Mutational analysis of a nanobody designed against the sulfur relay protein TusB/DsrH

The target was the sulfur relay protein TusB/DsrH from Pseudoteredinibacter isoporae.

Target sequence: MSSLHILNTANSEPWQSCQTLCQAGDAIVFYADGVALTLQEERLRDLIDKGVKCYALQDDCLARGLSPKPDLLELIDYDIWVSLSTQYKNSPNWS

Starting nanobody, numbered sequentially along the chain: DVQLVESGGGLVQPGGSLRLSCAASESISSFPGMAWYRQGPGEQRELVAVIFSSGNTYYADSVKGRFTISRDNAKNMVYLLMSNLRPEDTAVYYCNRSRRGPWGQGTQVTVSS

Here is the predicted structure of the unmutated complex.
């Protein structure tokens, strides 16, 4: 039913497509270069209003000097990502 | 269209405690997270604490170890337990979900001897 969307690039087309197709109850994980998208605070707030949960890999944010706002998303590690993936029907990649 | 009403503020001596409450007009269990913010005199609104739907929390460094955020999904309430209060905690406190307006009137906390 609900999907865990995976974004590993900051390219606008995959990001726009992901935002359009996300539904209430879905989640997004940003990792690798995709963590740069966490700077788009208005888009994250729009997703929150839609009922979408946002997560970002902490190590990838640290490696790029990024400090995402904690009221917009939850920072996670790989163990938590594995746990999240078991809670969703599928995990489409957007690249 | 979620309405959030803050309460529980007041005048308290340094070292004292207060519990702030935030009443929501609809179910908060569907929100990714709820947060408390504060705005001191002449300052910008700053994030104080977050409680995520997972139950995990975040605290600003200035309040870590002194404040505790919690939620009661059955009552649609979010709380901020403030302990060991200091004069610099003096502010209007607001609850919100990710800084989306409109903001409520907030609840004033004044820490003064």
């Amino acid at each position: 039913m609900s999907s865990l969307h995976i974004l590993n690039t900051a390219n606008s087309e995959p990001w726009q497509s992901c935002q359009t197709l996300c539904q209430a109850g879905d989640a997004i994980v940003f990792y690798a270069d995709g963590v740069a998208l966490t700077l788009q605070e208005e888009r994250l707030r729009d997703l929150i209003d839609k009922g979408v949960k946002c997560y970002a890999l902490q190590d990838d944010c640290l490696a790029r000097g990024l400090s995402p706002k904690p009221d917009l998303l939850e920072l996670i590690d790989y163990d938590i990502w594995v746990s999240l993936s078991t809670q969703y029907k599928n995990s489409p990649n957007w690249s | 269209d979620v309405q959030l009403v803050e309460s529980g503020g007041g005048l308290v001596q340094p070292g004292g405690s207060l519990r702030l409450s935030c009443a929501a007009s609809e179910s908060i269990s569907s929100f990714p997270g709820m947060a408390w913010y504060r705005q001191g005199p002449g300052e910008q609104r700053e994030l104080v604490a977050v409680i995520f739907s997972s139950g995990n929390t975040y605290y600003a460094d200035s309040v870590k170890g002194r404040f505790t955020i919690s939620r009661d999904n059955a009552k649609n309430m979010v709380y901020l337990l403030m302990s060991n209060l200091r004069p610099e905690d003096t502010a209007v406190y607001y609850c919100n979900r990710s800084r989306r307006g409109p903001w409520g009137q907030g609840t004033q906390v004044t820490v003064s001897s």

All structures and effects on binding described here were computational predictions, and none was measured.

1. The first mutant was G33N+S98R. Binder Gly33 in CDR1 had made no steady contact, while Ser98 in CDR3 lay against target Ile48. The mutant was predicted to perform better than the starting design, and both mutations were kept. Asn33 hydrogen-bonded to the backbone of target Asp71, and Arg98 reached along target Arg45 and Ile48, forming a salt bridge with Asp49. Either addition could have been responsible.

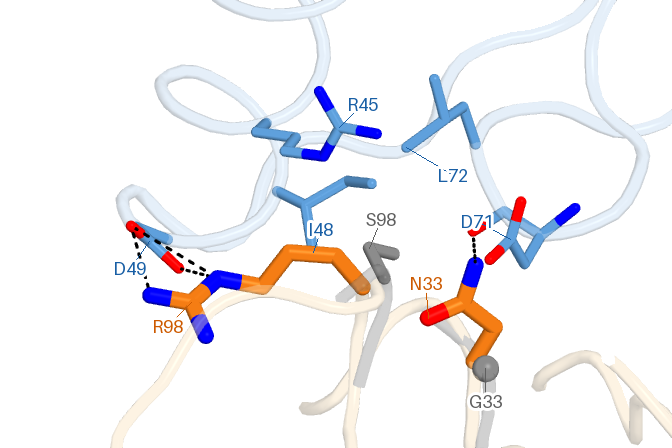
G33N+S98R near target Arg45, Ile48, Asp49 and Asp71, with old side chains gray, new ones orange and target residues blue. Throughout, dashed lines are the polar contacts of just the one model drawn; only those that persist from model to model count as bonds in the text.

2. N56R replaced a CDR2 asparagine that hydrogen-bonded to target Glu74. The change was predicted to help binding and was carried forward. Arg56 formed a salt bridge with Glu74 and rested against target Ile80, although binder Ser54 lost its own bond to Glu74. A long, positive side chain probably suited this neighboring pair of acidic and hydrophobic residues.

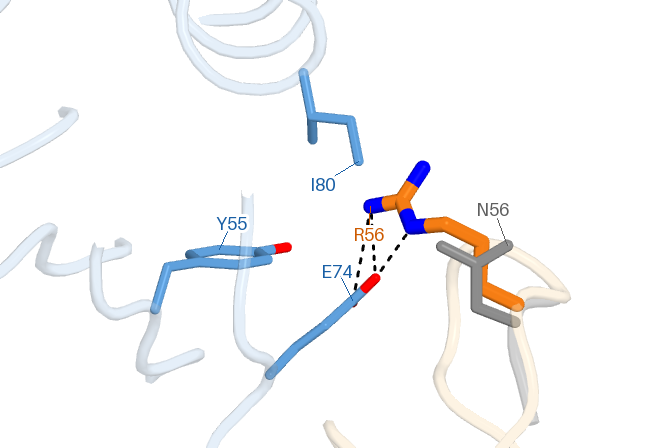
N56R with target Tyr55, Glu74 and Ile80.

3. V50I+R97H altered CDR2 Val50, which touched target Asp71, and CDR3 Arg97, which formed a salt bridge with target Asp49. In the predictions, this mutant fell far behind the best design so far and was discarded. It could not be placed reliably on the target. Crowding by the larger isoleucine and loss of charge with the mostly neutral histidine were both possible causes.

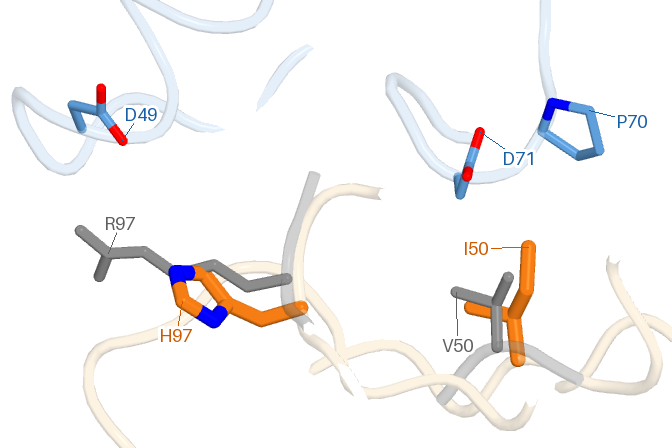
V50I+R97H with target Asp49, Pro70 and Asp71.

4. Y58P replaced the CDR2 tyrosine lying against target Pro70. Predicted affinity dropped steeply, and the mutation was rejected. No dependable binding geometry emerged. Proline lacks a backbone amide hydrogen and restricts the chain, so it may have distorted the binder strand carrying this position.

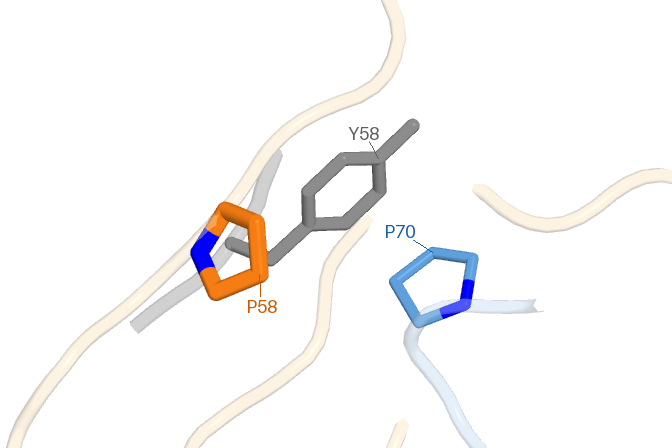
Y58P beside target Pro70.

5. S53D+Y58L changed CDR2 Ser53, which hydrogen-bonded to target Lys53, together with Tyr58, the partner of target Pro70. The mutant was predicted to perform far worse than the best design so far and was dropped. Its placement was uncertain. Aspartate might have paired with the lysine, but it also brought negative charge toward target Glu74; its effect could not be separated from that of the leucine.

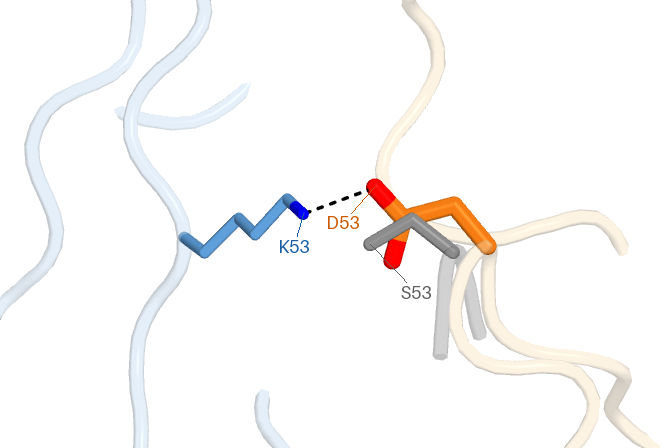
S53D beside target Lys53.

6. F52Y added a hydroxyl to the CDR2 ring that lay against target Leu73 and Glu74. The change was predicted to improve binding and was retained. Tyr52 stayed against Glu74 and hydrogen-bonded to the backbone of target Pro70. This new anchor apparently outweighed the loss of binder Arg100's links to target Asp46 and the Glu42 backbone.

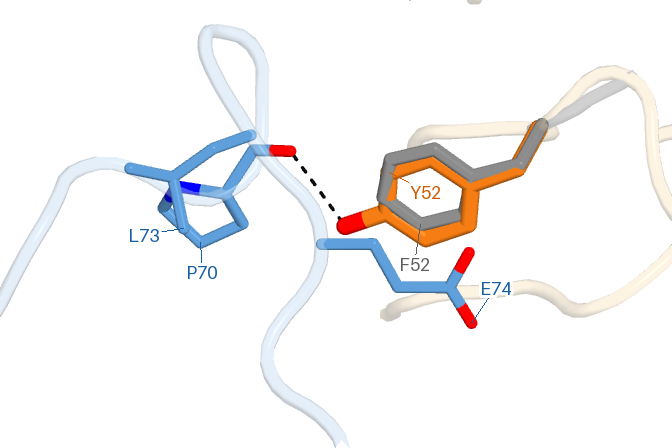
F52Y with target Pro70, Leu73 and Glu74.

7. P32L+Y52A replaced CDR1 Pro32, which touched target Ile48 and Lys53, and Tyr52, which engaged target Pro70 and Glu74. The modelled binder underperformed the best design so far by a wide margin and was set aside. It shifted on the target: Leu32 now met target Ile80, Ala52 had no steady partner, and binder Arg56 lost Glu74 and Ile80. Removing the ring plausibly unseated CDR2, though the leucine may have contributed.

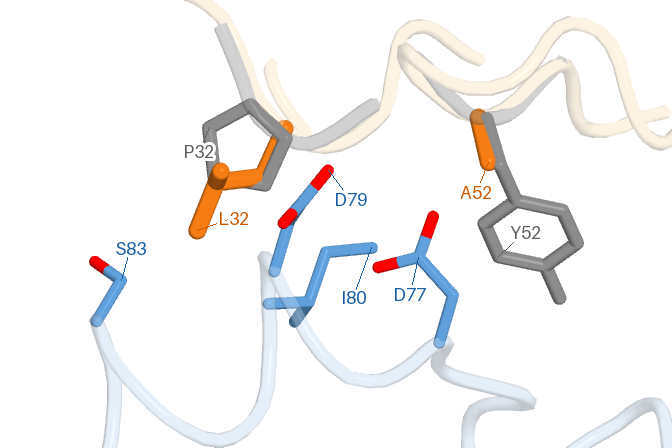
P32L+Y52A near target Asp77, Asp79, Ile80 and Ser83, with the two binders superimposed.

8. R100L removed a CDR3 arginine that formed a salt bridge with target Glu42. Expected affinity fell sharply, so Arg100 stayed. The prediction gave no trustworthy arrangement of the complex. A short hydrophobic side chain was presumably ill suited to a helix presenting the target's acidic Glu42, Asp46 and Asp49.

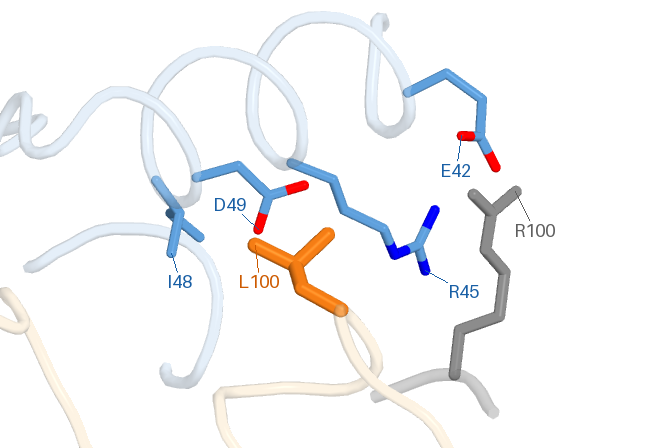
R100L overlaid on the earlier design, with target Glu42, Arg45, Ile48 and Asp49.

9. F31L+P32G altered two CDR1 residues: Phe31, which had no steady contact, and Pro32, which lay against target Ile48 and Lys53. This mutant was predicted to perform better and became the best design so far. Leu31 also lacked a stable partner, and Gly32 only grazed Lys53. Binder Arg100 regained its salt bridge with target Asp46, while Asn33 lost its bond to target Asp71 and Arg56 lay less closely against target Glu74. These contacts did not clearly explain the gain.

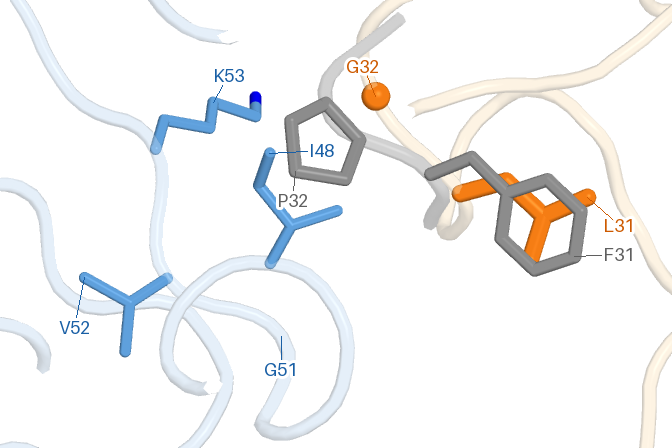
F31L+P32G with target Ile48, Gly51, Val52 and Lys53.

10. Y58V+R99D changed Tyr58, which touched target Pro70, and CDR3 Arg99, which paired with target Asp71 but sat near the like-charged target Arg45. The combination was predicted to help binding, and both mutations were adopted. Val58 still touched Pro70, and binder Tyr52 gained contact with target Leu73, including a backbone hydrogen bond. Asp99 escaped the repulsion from Arg45 but faced a like charge in Asp71. The benefit may therefore have come from better seating of CDR2, although neither mutation was tested alone.

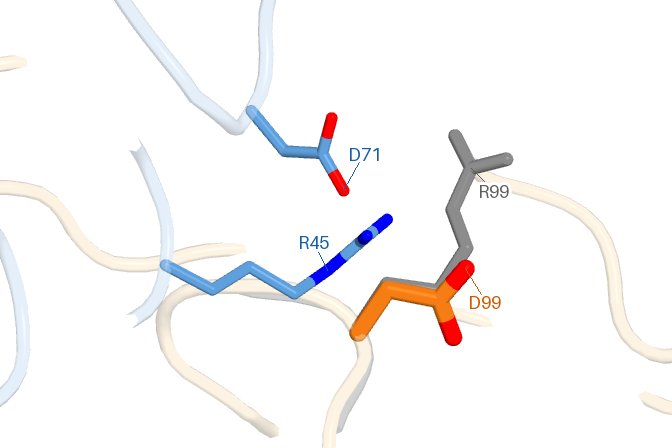
R99D with target Arg45 and Asp71.

11. G32N+Y52R replaced Gly32, at the edge of target Lys53, and Tyr52, which bonded to the backbone of target Pro70 and Leu73 and lay against Leu73 and Glu74. The mutant underperformed the best design so far in the predictions and was not kept. Asn32 touched Lys53, while Arg52 preserved both backbone bonds and added a salt bridge with Glu74. However, binder Ser53 and Ser54 lost their hydrogen bonds to the target, and Arg56 left target Ile80. Disturbance of CDR2 may have outweighed the gains there and elsewhere.

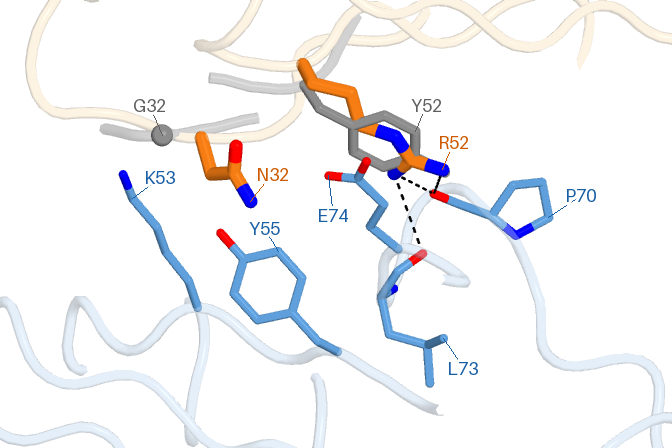
G32N+Y52R with target Lys53, Tyr55, Pro70, Leu73 and Glu74.

12. Y52V changed only the tyrosine anchored at target Pro70, Leu73 and Glu74. Predicted affinity declined greatly, and Tyr52 was retained. The mutant found no well-defined position on the target. Valine offered neither the ring's reach nor a hydrogen-bond donor in its side chain, which suggested that this site needed both.

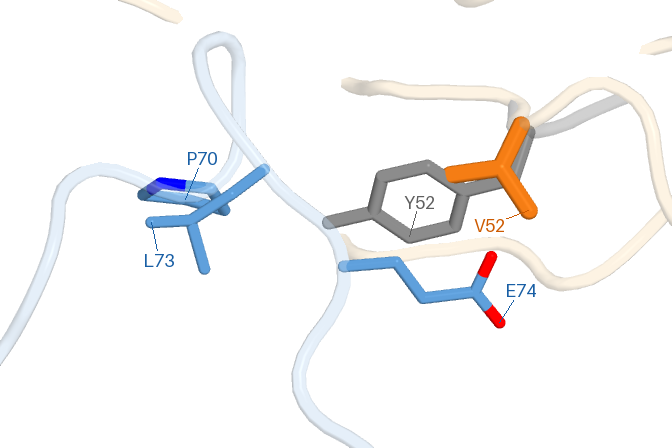
Y52V overlaid on the earlier design, with target Pro70, Leu73 and Glu74.

13. R98N shortened the CDR3 residue that lay along target Arg45 and Ile48 and paired with Asp49. The mutant was predicted to perform worse than the best design so far and was rejected. Asn98 kept the backbone hydrogen bond to Arg45 and the Ile48 contact, but no longer lay along Arg45 and offered Asp49 only a neutral hydrogen bond. Arginine's length and charge both appeared useful.

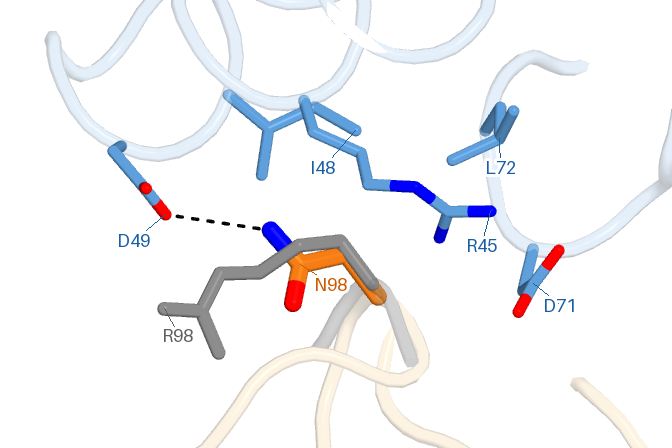
R98N with target Arg45, Ile48 and Asp49.

14. R98S+D99R restored two starting residues, replacing Arg98, the partner of target Arg45, Ile48 and Asp49, and Asp99, which sat near target Asp71. The change was predicted to hurt binding severely and was not adopted. Arg99 recovered its salt bridge with Asp71 but again approached the positive Arg45. Ser98 did not pair with Asp49, and binder Arg97 lost its bridge to that residue too. Positive charge seemed better placed at position 98 than at 99.

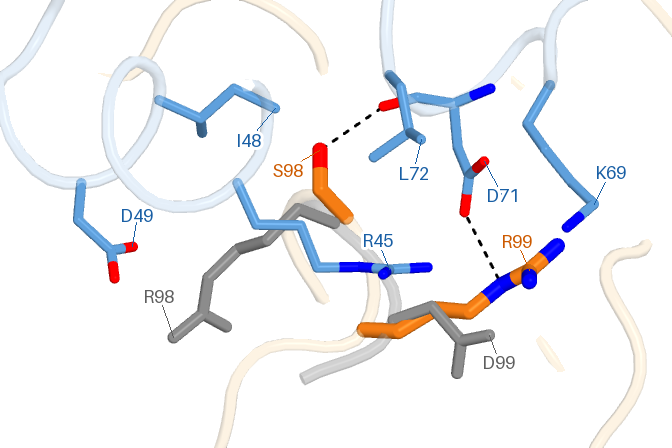
R98S+D99R with target Arg45, Ile48, Asp49 and Asp71.

15. Y52F+S53W removed the Tyr52 hydroxyl, bonded to the backbone of target Pro70 and Leu73, and enlarged Ser53, bonded to target Lys53. The modelled binder fell far short of the best design so far and was discarded. Trp53 lay against Lys53 and hydrogen-bonded to target Tyr55, but Phe52 retained only Glu74, and binder Ser54 lost its bond to that residue. The missing hydroxyl was a likely contributor, given mutant 6, though tryptophan's bulk may also have mattered.

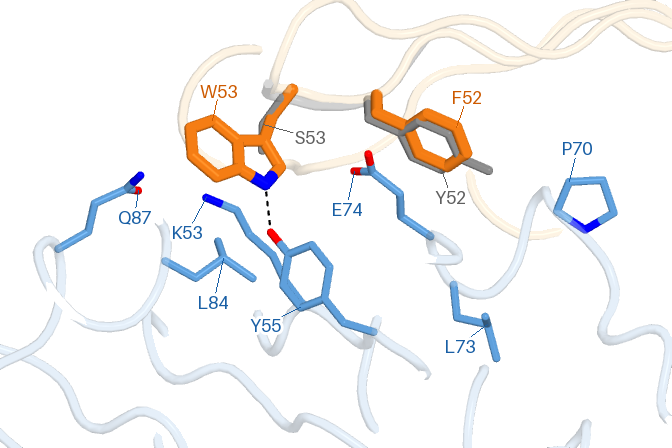
Y52F+S53W with target Lys53, Tyr55, Pro70, Leu73 and Glu74.

16. R100K replaced the arginine that now bridged target Glu42, Asp46 and Asp49, bonded to the Glu42 backbone and lay along Arg45. Predicted affinity slipped, and the arginine was kept. Lys100 retained only the Arg45 contact, and new salt bridges from binder Asp99 to target Arg45 and Lys69 did not compensate. Charge alone seemed insufficient, probably because arginine's broad guanidinium group can engage several acceptors at once.

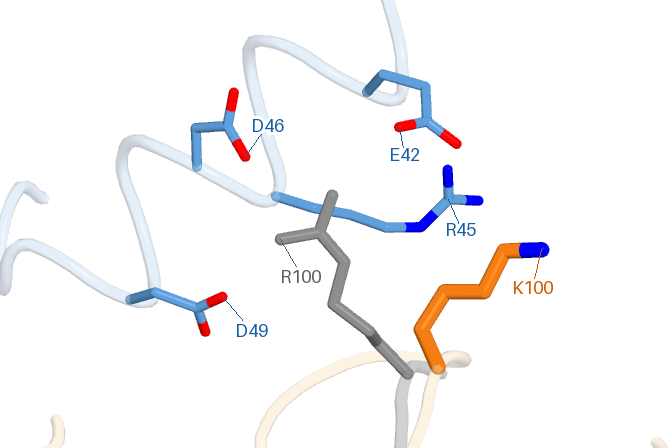
R100K with target Glu42, Arg45, Asp46 and Asp49.

17. R97I exchanged the CDR3 arginine paired with target Asp49 for a hydrophobic residue. The mutant was predicted to perform worse than the best design so far and was dropped. Ile97 touched target Ile48, but the salt bridge was gone and binder Tyr52 lay less closely against target Leu73. The hydrophobic contact was apparently a poor substitute for the charge pair.

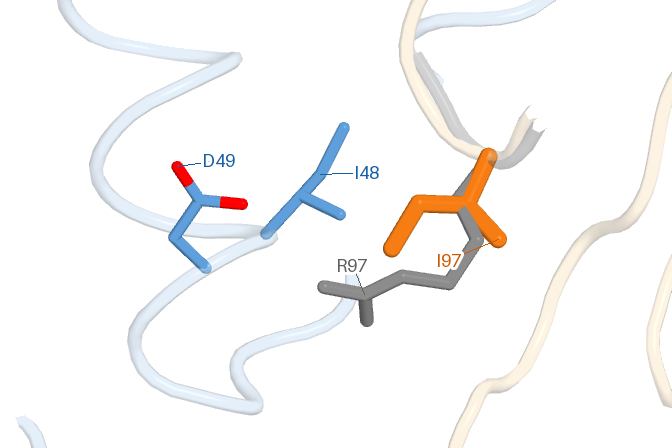
R97I with target Ile48 and Asp49.

18. R56T shortened the CDR2 residue that paired with target Glu74 and rested against Ile80. The change was predicted to hurt binding and was rejected. Thr56 scarcely reached Glu74, and binder Arg97 lost its bridge to target Asp49. As with the original asparagine, a short, neutral side chain seemed unable to serve both Glu74 and Ile80.

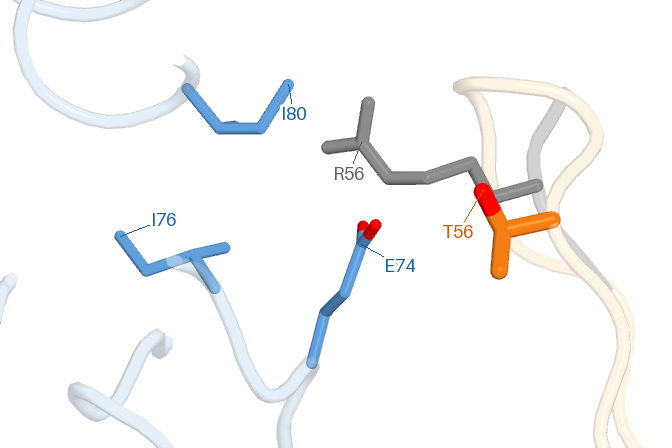
R56T with target Glu74, Ile76 and Ile80.

The best design overall was mutant 10, carrying F31L+P32G+G33N+F52Y+N56R+Y58V+S98R+R99D. It was predicted to bind far better than the starting nanobody, with a confidently modelled interface.

Final sequence: DVQLVESGGGLVQPGGSLRLSCAASESISSLGNMAWYRQGPGEQRELVAVIYSSGRTVYADSVKGRFTISRDNAKNMVYLLMSNLRPEDTAVYYCNRRDRGPWGQGTQVTVSS

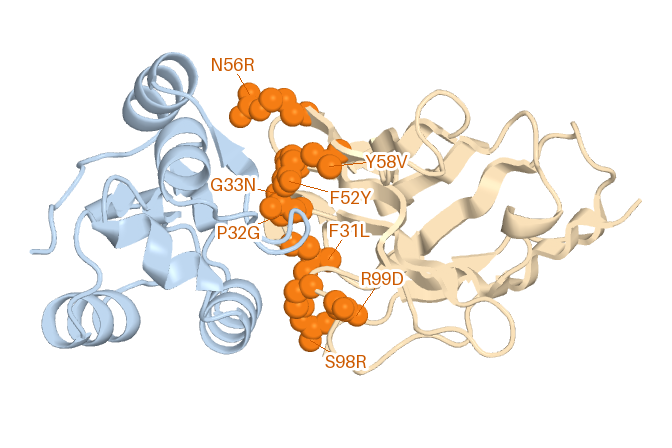
The final complex, with the target pale blue, the binder pale orange and side chains differing from the start as orange spheres.

The predictions favored a binder that held two regions of the target. On the helix bearing Glu42, Asp46 and Asp49, they favored arginine at binder positions 97, 98 and 100, where every replacement tried fared worse, even lysine at 100. Position 99, between target Arg45 and Asp71, carried aspartate in the best design, but its individual benefit remained unproven.

Along the target's loop and strand from Pro70 to Glu74, the predictions favored tyrosine at binder position 52, combining a ring with backbone hydrogen bonds, and arginine at 56, reaching Glu74 and Ile80. Binder Ser53 and Ser54 bonded to target Lys53 and Glu74, respectively, while Tyr37, Leu47, Val50 and Val58 covered target Pro70 and Asp71. CDR1 needed little direct contact. The changes to avoid, on these predictions, were small residues at 52, proline at 58, loss of the arginines at 56, 97, 98 or 100 and, less certainly, acidic or bulky residues at 53.